A helical surface that mixes nonpolar side chains with positively charged ones sets a binder two chemical tasks: burying the greasy groups and leaving the charges either paired or wet. That is the problem posed by this site on a BC1872 family protein from Brevibacillus, and the binder is a 112-residue nanobody. All structures and binding effects here are computed, so however reasonable they look, none has been measured.

Target sequence: MTEQQIIKTLATKVMGWRIDTPYWSKKTVWVKSSTQYDWIENWNPLENIADAWMIVEKFKNGDPILRAKFAVFLPVLIYEIEPKAICEAAMKVVEM

Starting nanobody: EVQLVESGGGLVQAGGSLRLSCVASGIDSNLLAMAWYRQPPGNERDWVATIAKRETFYADSVKGRFTVSRDNAKNTLYLQMNSLEPEDTATYYCWDIIEEIWGQGTLVTVSS

The predicted pose of the binder on its target:
Amino acid sequence: MTEQQIIKTLATKVMGWRIDTPYWSKKTVWVKSSTQYDWIENWNPLENIADAWMIVEKFKNGDPILRAKFAVFLPVLIYEIEPKAICEAAMKVVEM
Amino acid sequence: EVQLVESGGGLVQAGGSLRLSCVASGIDSNLLAMAWYRQPPGNERDWVATIAKRETFYADSVKGRFTVSRDNAKNTLYLQMNSLEPEDTATYYCWDIIEEIWGQGTLVTVSS
Repeated sequence: MTEQQIIKTLATKVMGWRIDTPYWSKKTVWVKSSTQYDWIENWNPLENIADAWMIVEKFKNGDPILRAKFAVFLPVLIYEIEPKAICEAAMKVVEM
Repeated sequence: EVQLVESGGGLVQAGGSLRLSCVASGIDSNLLAMAWYRQPPGNERDWVATIAKRETFYADSVKGRFTVSRDNAKNTLYLQMNSLEPEDTATYYCWDIIEEIWGQGTLVTVSS
């Protein structure tokens, strides 16, 4: 899978967001909810730790079974929990 | 492949305690992510508790009364049930979250 495909999968399958390109803008955005003015541009959890941590928080506050799966797939050593490792763990959960 | 066998169920009076065991056997049975469910008579299976690494989580209905724990040396998952009430009557199942394998269940009956 390409990085763009991974980001799309994480945004849709983990975060529950949808993709949109408003007709007044040439820029694609992620819509976080059906409420107005709630979108994200340039989300990159593979490179940006703040973006990746949104995935961590989603699992932490979600279904206890999915949270448990995610926790197992994270690296044991805390300094190895970097953006790509977070994304890999999340991808393993959604591919199950 | 993993096999799970629950034990420790039985008849107990309200206010009493029971400890359930779930013994795992199989190649990669290290109990990293496990859950307890229960199925009351005539009802669906309800989530009870989850243990993953060092984290434990409980359904609101059992929080403070039940404790899930793990003994990795014995490949055994435990559910300590205190202050039992008749509504806790159910068949209790352990579930390996990663292997997606259920045990056969153990019946707990709590009488008034």

Numbering runs sequentially along each chain, without an antibody scheme. The site comprises the target's helical residues P64, I65, R67, A68, K69, A71, V72 and F73, plus loop residues L74, V76 and M96. All replacements are in the nanobody, and each design is compared with the reference, the best design so far, initially the starting sequence.

The first design combines T50->V and A52->Y in CDR2. T50 only grazes the target's P64, I65 and A68, while A52 rests against A68. Predicted affinity falls. The model cannot place this variant with confidence, so there are no new contacts to read. An alanine facing an alanine suggests a close approach with little room for a tyrosine ring, though losing the threonine hydroxyl may also matter.

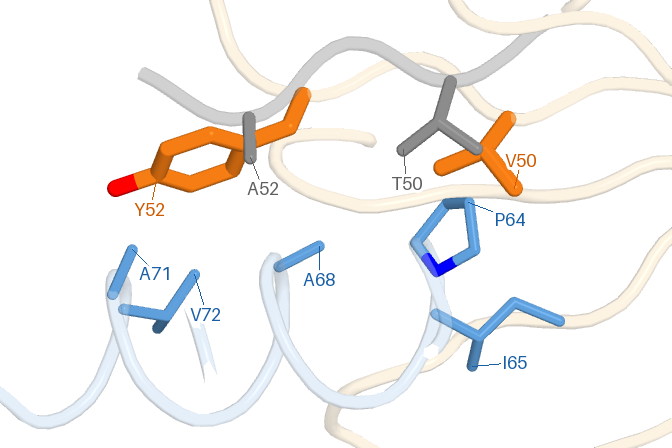
A52->Y and T50->V beside target P64, I65, A68, A71 and V72, with old side chains gray, new ones orange and target residues blue. In every panel, a dashed line is a polar contact in that particular model; the description keeps to bonds found in a majority of the models.

Next come A52->L and E55->R, at the alanine that meets target A68 and the glutamate that forms a salt bridge with target R67. The pair is predicted to impair binding, and no reliable pose emerges. Leucine could crowd the same spot as tyrosine, while arginine would turn an attraction to R67 into a repulsion.

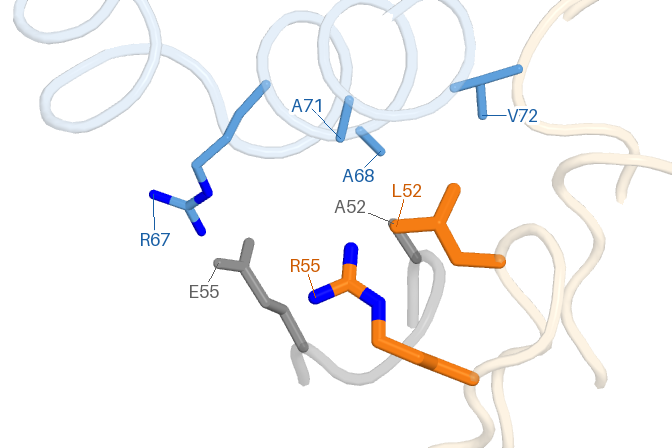
A52->L and E55->R with target R67, A68, A71 and V72.

E55->Q is then paired with I97->V in CDR3. Besides the E55 bridge to target R67, this involves the packing of I97 against target I65 and K69. Predicted affinity decreases, and the binding mode is again unresolved. Glutamine keeps roughly the shape of glutamate without its charge, so a lost ion pair is a plausible cause, but the shorter side chain at 97 cannot be excluded.

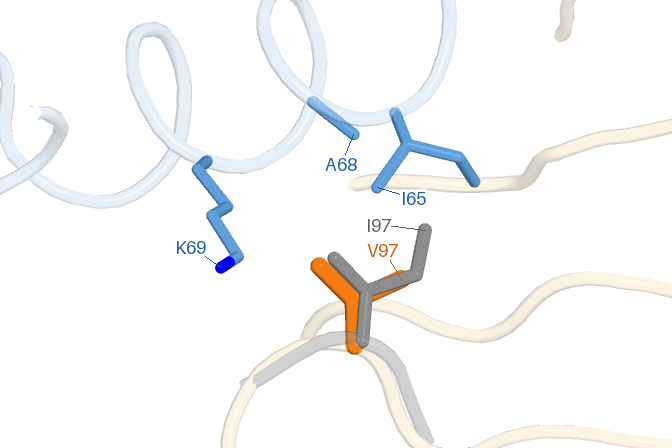
I97->V with target I65, A68 and K69.

Another design makes A35->L in CDR1 and F57->G in CDR2. A35 brushes target I65, and the F57 ring lies against target R67. Here predicted affinity falls, with no trustworthy complex to inspect. Glycine removes the whole surface that lay along the arginine, and leucine may be too large for position 35.

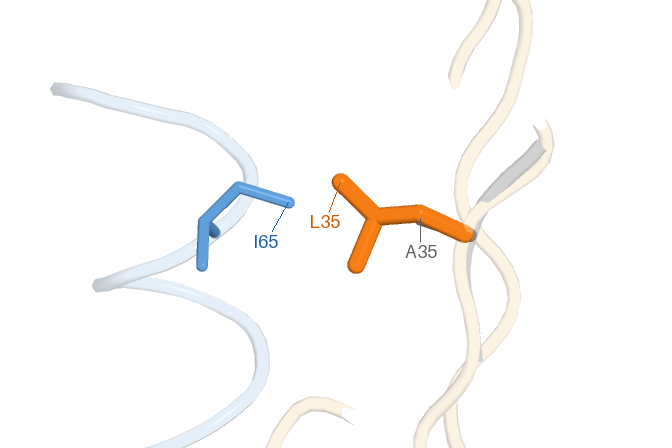
A35->L near target I65, with the variant laid onto the earlier design's pose.

E55->A and I97->L revisit the salt bridge to target R67 and the contact with target I65 and K69. Together they are predicted to impair binding, and the nanobody finds no convincing placement. Leucine has the volume of isoleucine but branches differently, which could disturb the fit. All three designs that give up the acid at 55 have lost ground, which suggests the charge helps this reference, although each carries a second replacement.

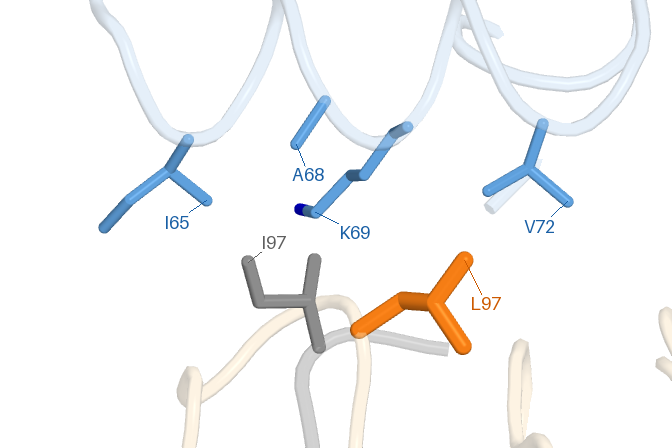
I97->L with target I65, A68, K69 and V72.

Now take F57->W and I98->F. F57 contacts target R67, while I98, in CDR3, sits against target K69 and V72. Predicted affinity rises, and this design becomes the reference. W57 spreads over target P64, R67 and A68 and hydrogen bonds to the P64 backbone, something phenylalanine cannot do without an indole NH. F98 keeps K69 and V72 and extends to target F73 and M96. The salt bridge from the nanobody's E100 to target K69 disappears, so the broader packing and new hydrogen bond apparently outweigh it. How the benefit divides between the two rings is unknown.

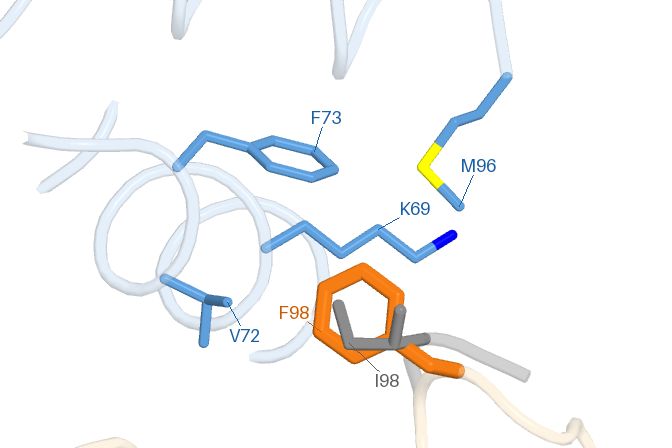
I98->F with target K69, V72, F73 and M96.

From this reference, T50->L is combined with W57->F. T50 lightly touches target P64, I65 and A68, and W57 supplies the packing and backbone bond just described. Predicted affinity falls steeply, leaving no dependable pose. Returning to phenylalanine forfeits the hydrogen bond donor, and leucine may wedge into a space that suits threonine.

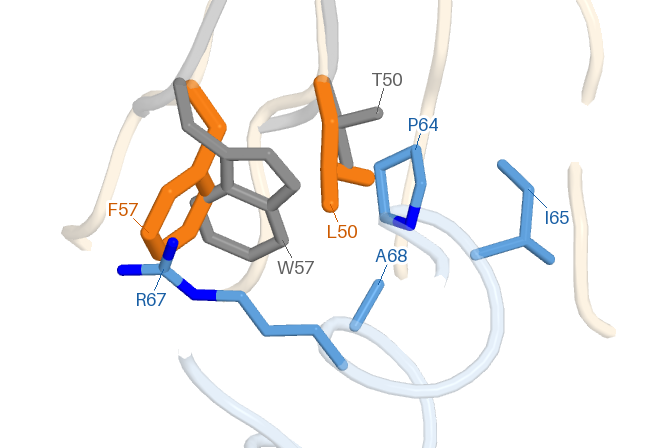
W57->F and T50->L near target P64, I65, R67 and A68, with the variant laid onto the earlier design's pose.

W57->Q and F98->N replace the ring over target P64, R67 and A68 and the ring over target K69, V72, F73 and M96. The result is a large decrease in predicted affinity. No contacts can be assigned with confidence, but small amides offer little nonpolar surface and are costly to strip of water. Glutamine can donate a hydrogen bond, yet that ability does not seem enough with both rings gone.

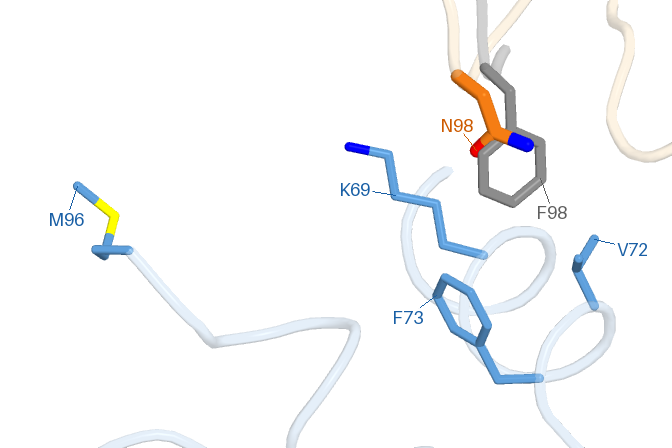
F98->N with target K69, V72, F73 and M96.

The neighboring CDR2 replacements K53->R and R54->D follow. In the reference, K53 hydrogen bonds to the backbone of target A71 and L74 and packs against A71 and V72, whereas R54 has no stable target contact. This combination is predicted to improve binding and is carried forward. R53 both packs on target V72 and bonds to its backbone, and D54 remains uninvolved. The guanidinium group may suit the carbonyls at this end of the helix. Alternatively, an acid at 54 may ease the approach to a site bearing arginine and lysine.

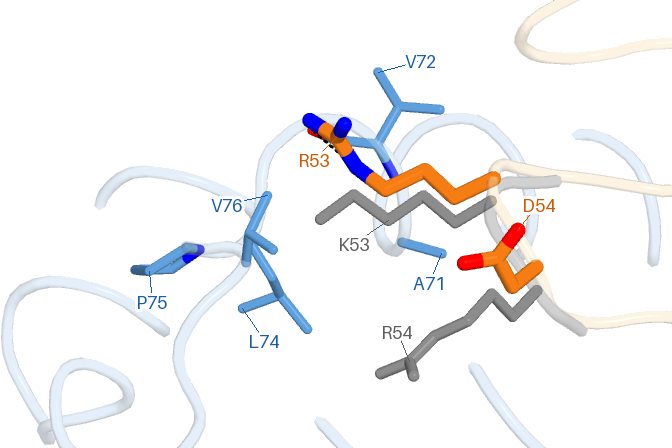
K53->R and R54->D with target A71, V72, L74, P75 and V76.

R53->G and I97->A act on the residue bonded to target V72 and the one packed against target I65 and K69. Predicted affinity drops sharply, and the model settles on no clear arrangement. Both side chains are cut back severely, so the likely cost is lost hydrogen bonding and packing in two loops at once, perhaps with a floppier CDR2.

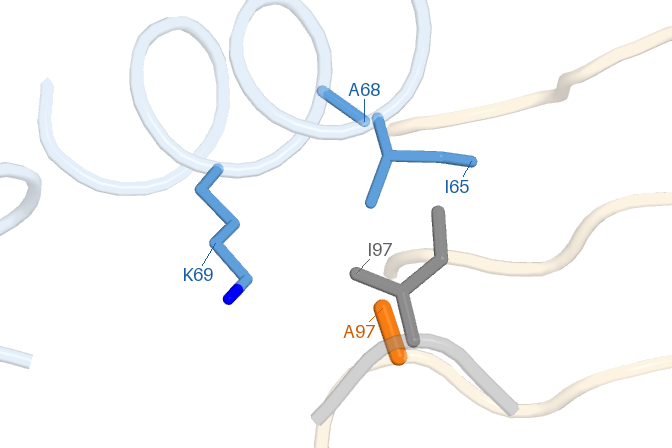
I97->A near target I65, A68 and K69, with the variant laid onto the earlier design's pose.

L32->I in CDR1 comes with E99->K in CDR3. L32 leans on target V72, and E99 makes no lasting contact. Predicted affinity increases, making this the new reference. I32 still leans on V72 and K99 still has no steady partner, so the contacts do not explain the gain.

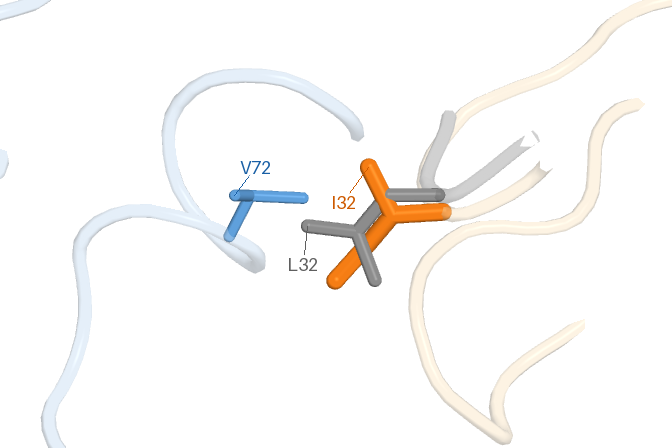
L32->I with target V72.

I32->V and I97->V each remove one carbon, from side chains that touch target V72 and target I65 and K69, respectively. Predicted affinity is essentially unchanged, and the reference stays. V32 retains V72, while V97 retains both partners and also meets target A68. Valine preserves the beta branch, which may be enough here. This tolerance points toward E55->Q as the trouble in the earlier design containing V97, though the background has since changed.

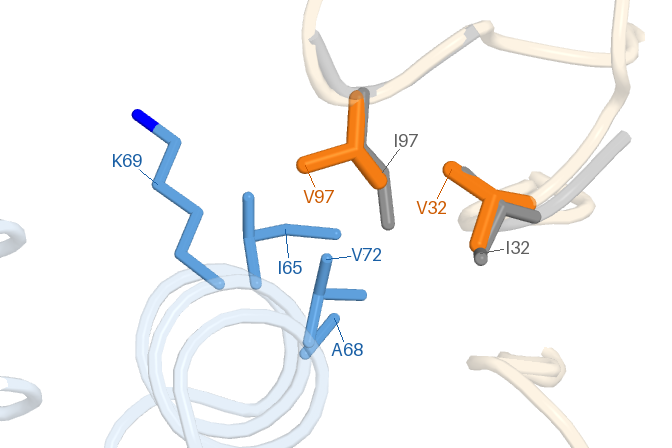
I97->V and I32->V with target I65, A68, K69 and V72.

Consider next T50->A with F98->V. T50 sits at the fringe of target P64, I65 and A68, and F98 covers target K69, V72, F73 and M96. The design is predicted to impair binding severely. A50 has no steady contact, and V98 only skims V72 and M96. Elsewhere, the nanobody's R53 gains a bond to the target L74 backbone, its W95 meets target I65, and its E100 regains the bridge to target K69. These additions evidently do not compensate, and the uncovered nonpolar patch is the likeliest cost.

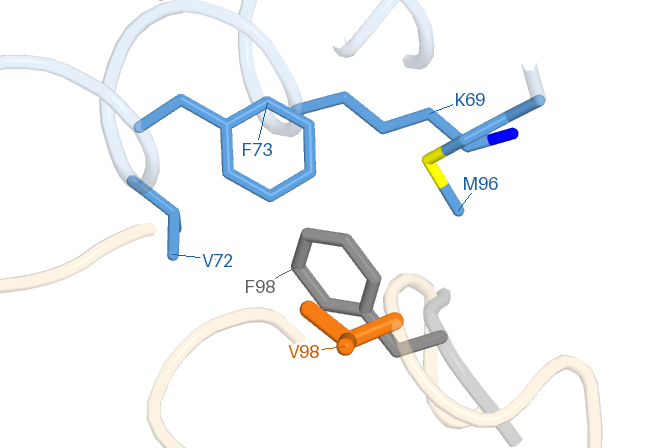
F98->V with target K69, V72, F73 and M96.

W57->S and F98->L change the tryptophan bonded to target P64 and the phenylalanine that reaches target F73 and M96. Predicted affinity decreases. S57 makes only glancing contact with target R67, and L98 reaches all four partners of F98, but loosely. R53 again picks up the target L74 backbone. Serine seems too short to stand in for the indole, and leucine, although hydrophobic, probably cannot match the broad face of a ring.

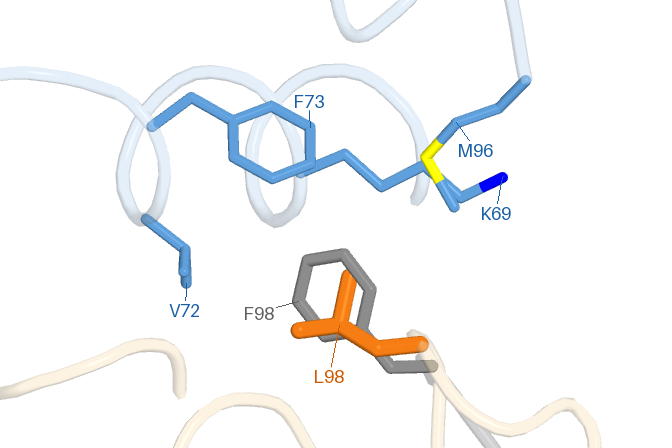
F98->L with target K69, V72, F73 and M96.

I32->V and R53->K alter two residues that converge on target V72, with R53 also bonding to its backbone. Predicted affinity falls. V32 now hardly reaches V72, while K53 resumes its bonds to the target A71 and L74 backbone and its packing on A71 and V72. Since V32 was tolerated alongside V97, lysine is the stronger suspect, or the two replacements may jointly loosen the hold on V72. Having more hydrogen bond partners does not guarantee a better design.

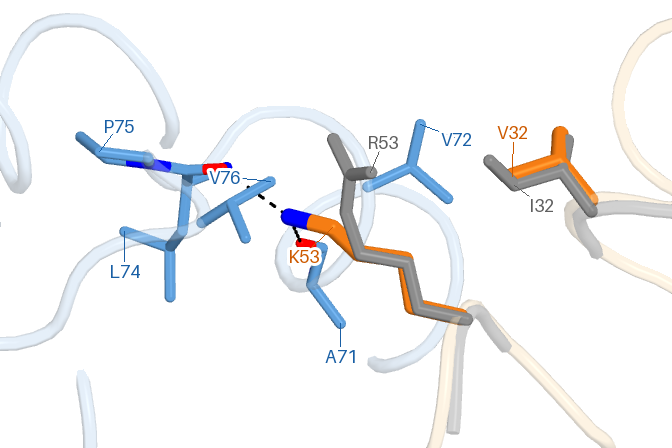
R53->K and I32->V with target A71, V72, L74, P75 and V76.

T50->L is also tested with F98->K, replacing the light contact near target P64, I65 and A68 and the ring on target K69, V72, F73 and M96. There is a large fall in predicted affinity, and no credible pose. Lysine would bring a positive charge onto a mostly nonpolar patch beside K69. L50 also appeared in an earlier steep decline, so it may share the blame.

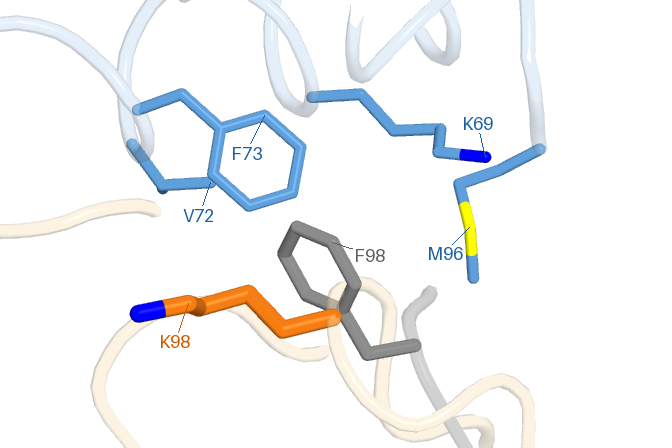
F98->K with target K69, V72, F73 and M96.

The best design overall carries L32->I, K53->R, R54->D, F57->W, I98->F and E99->K. Its predicted affinity is far higher than that of the start, and its modelled interface is moderately confident.

Final nanobody: EVQLVESGGGLVQAGGSLRLSCVASGIDSNLIAMAWYRQPPGNERDWVATIARDETWYADSVKGRFTVSRDNAKNTLYLQMNSLEPEDTATYYCWDIFKEIWGQGTLVTVSS

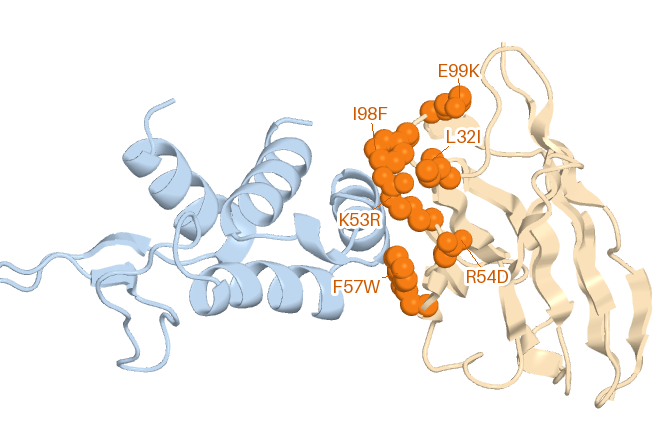
The final complex, with the target pale blue, the nanobody pale orange and side chains that differ from the start as orange spheres.

For this target, the predictions favor broad nonpolar coverage of the helix, secured by hydrogen bonds to its backbone. Aromatic residues at two nanobody positions appear to carry much of the interface: tryptophan at 57, covering target P64, R67 and A68 and bonding to P64, and phenylalanine at 98, covering target K69, V72, F73 and M96. Arginine is favored at 53, against target V72. Positions 32 and 97 suit beta-branched hydrophobes, isoleucine or, with R53 in place, valine. Framework residues Y37 and W47 add packing on target I65 and P64, although neither was varied.

The predictions also favor keeping A35, T50 and A52, since every design that changed them lost ground. E55 is worth retaining on similar evidence, although neither starting salt bridge features in the final interface. Because replacements always came in pairs, these preferences are inferences. The things to avoid are extra bulk where the nanobody approaches target I65 and A68, smaller or charged substitutes for the two rings, and deep truncation at 53 and 97.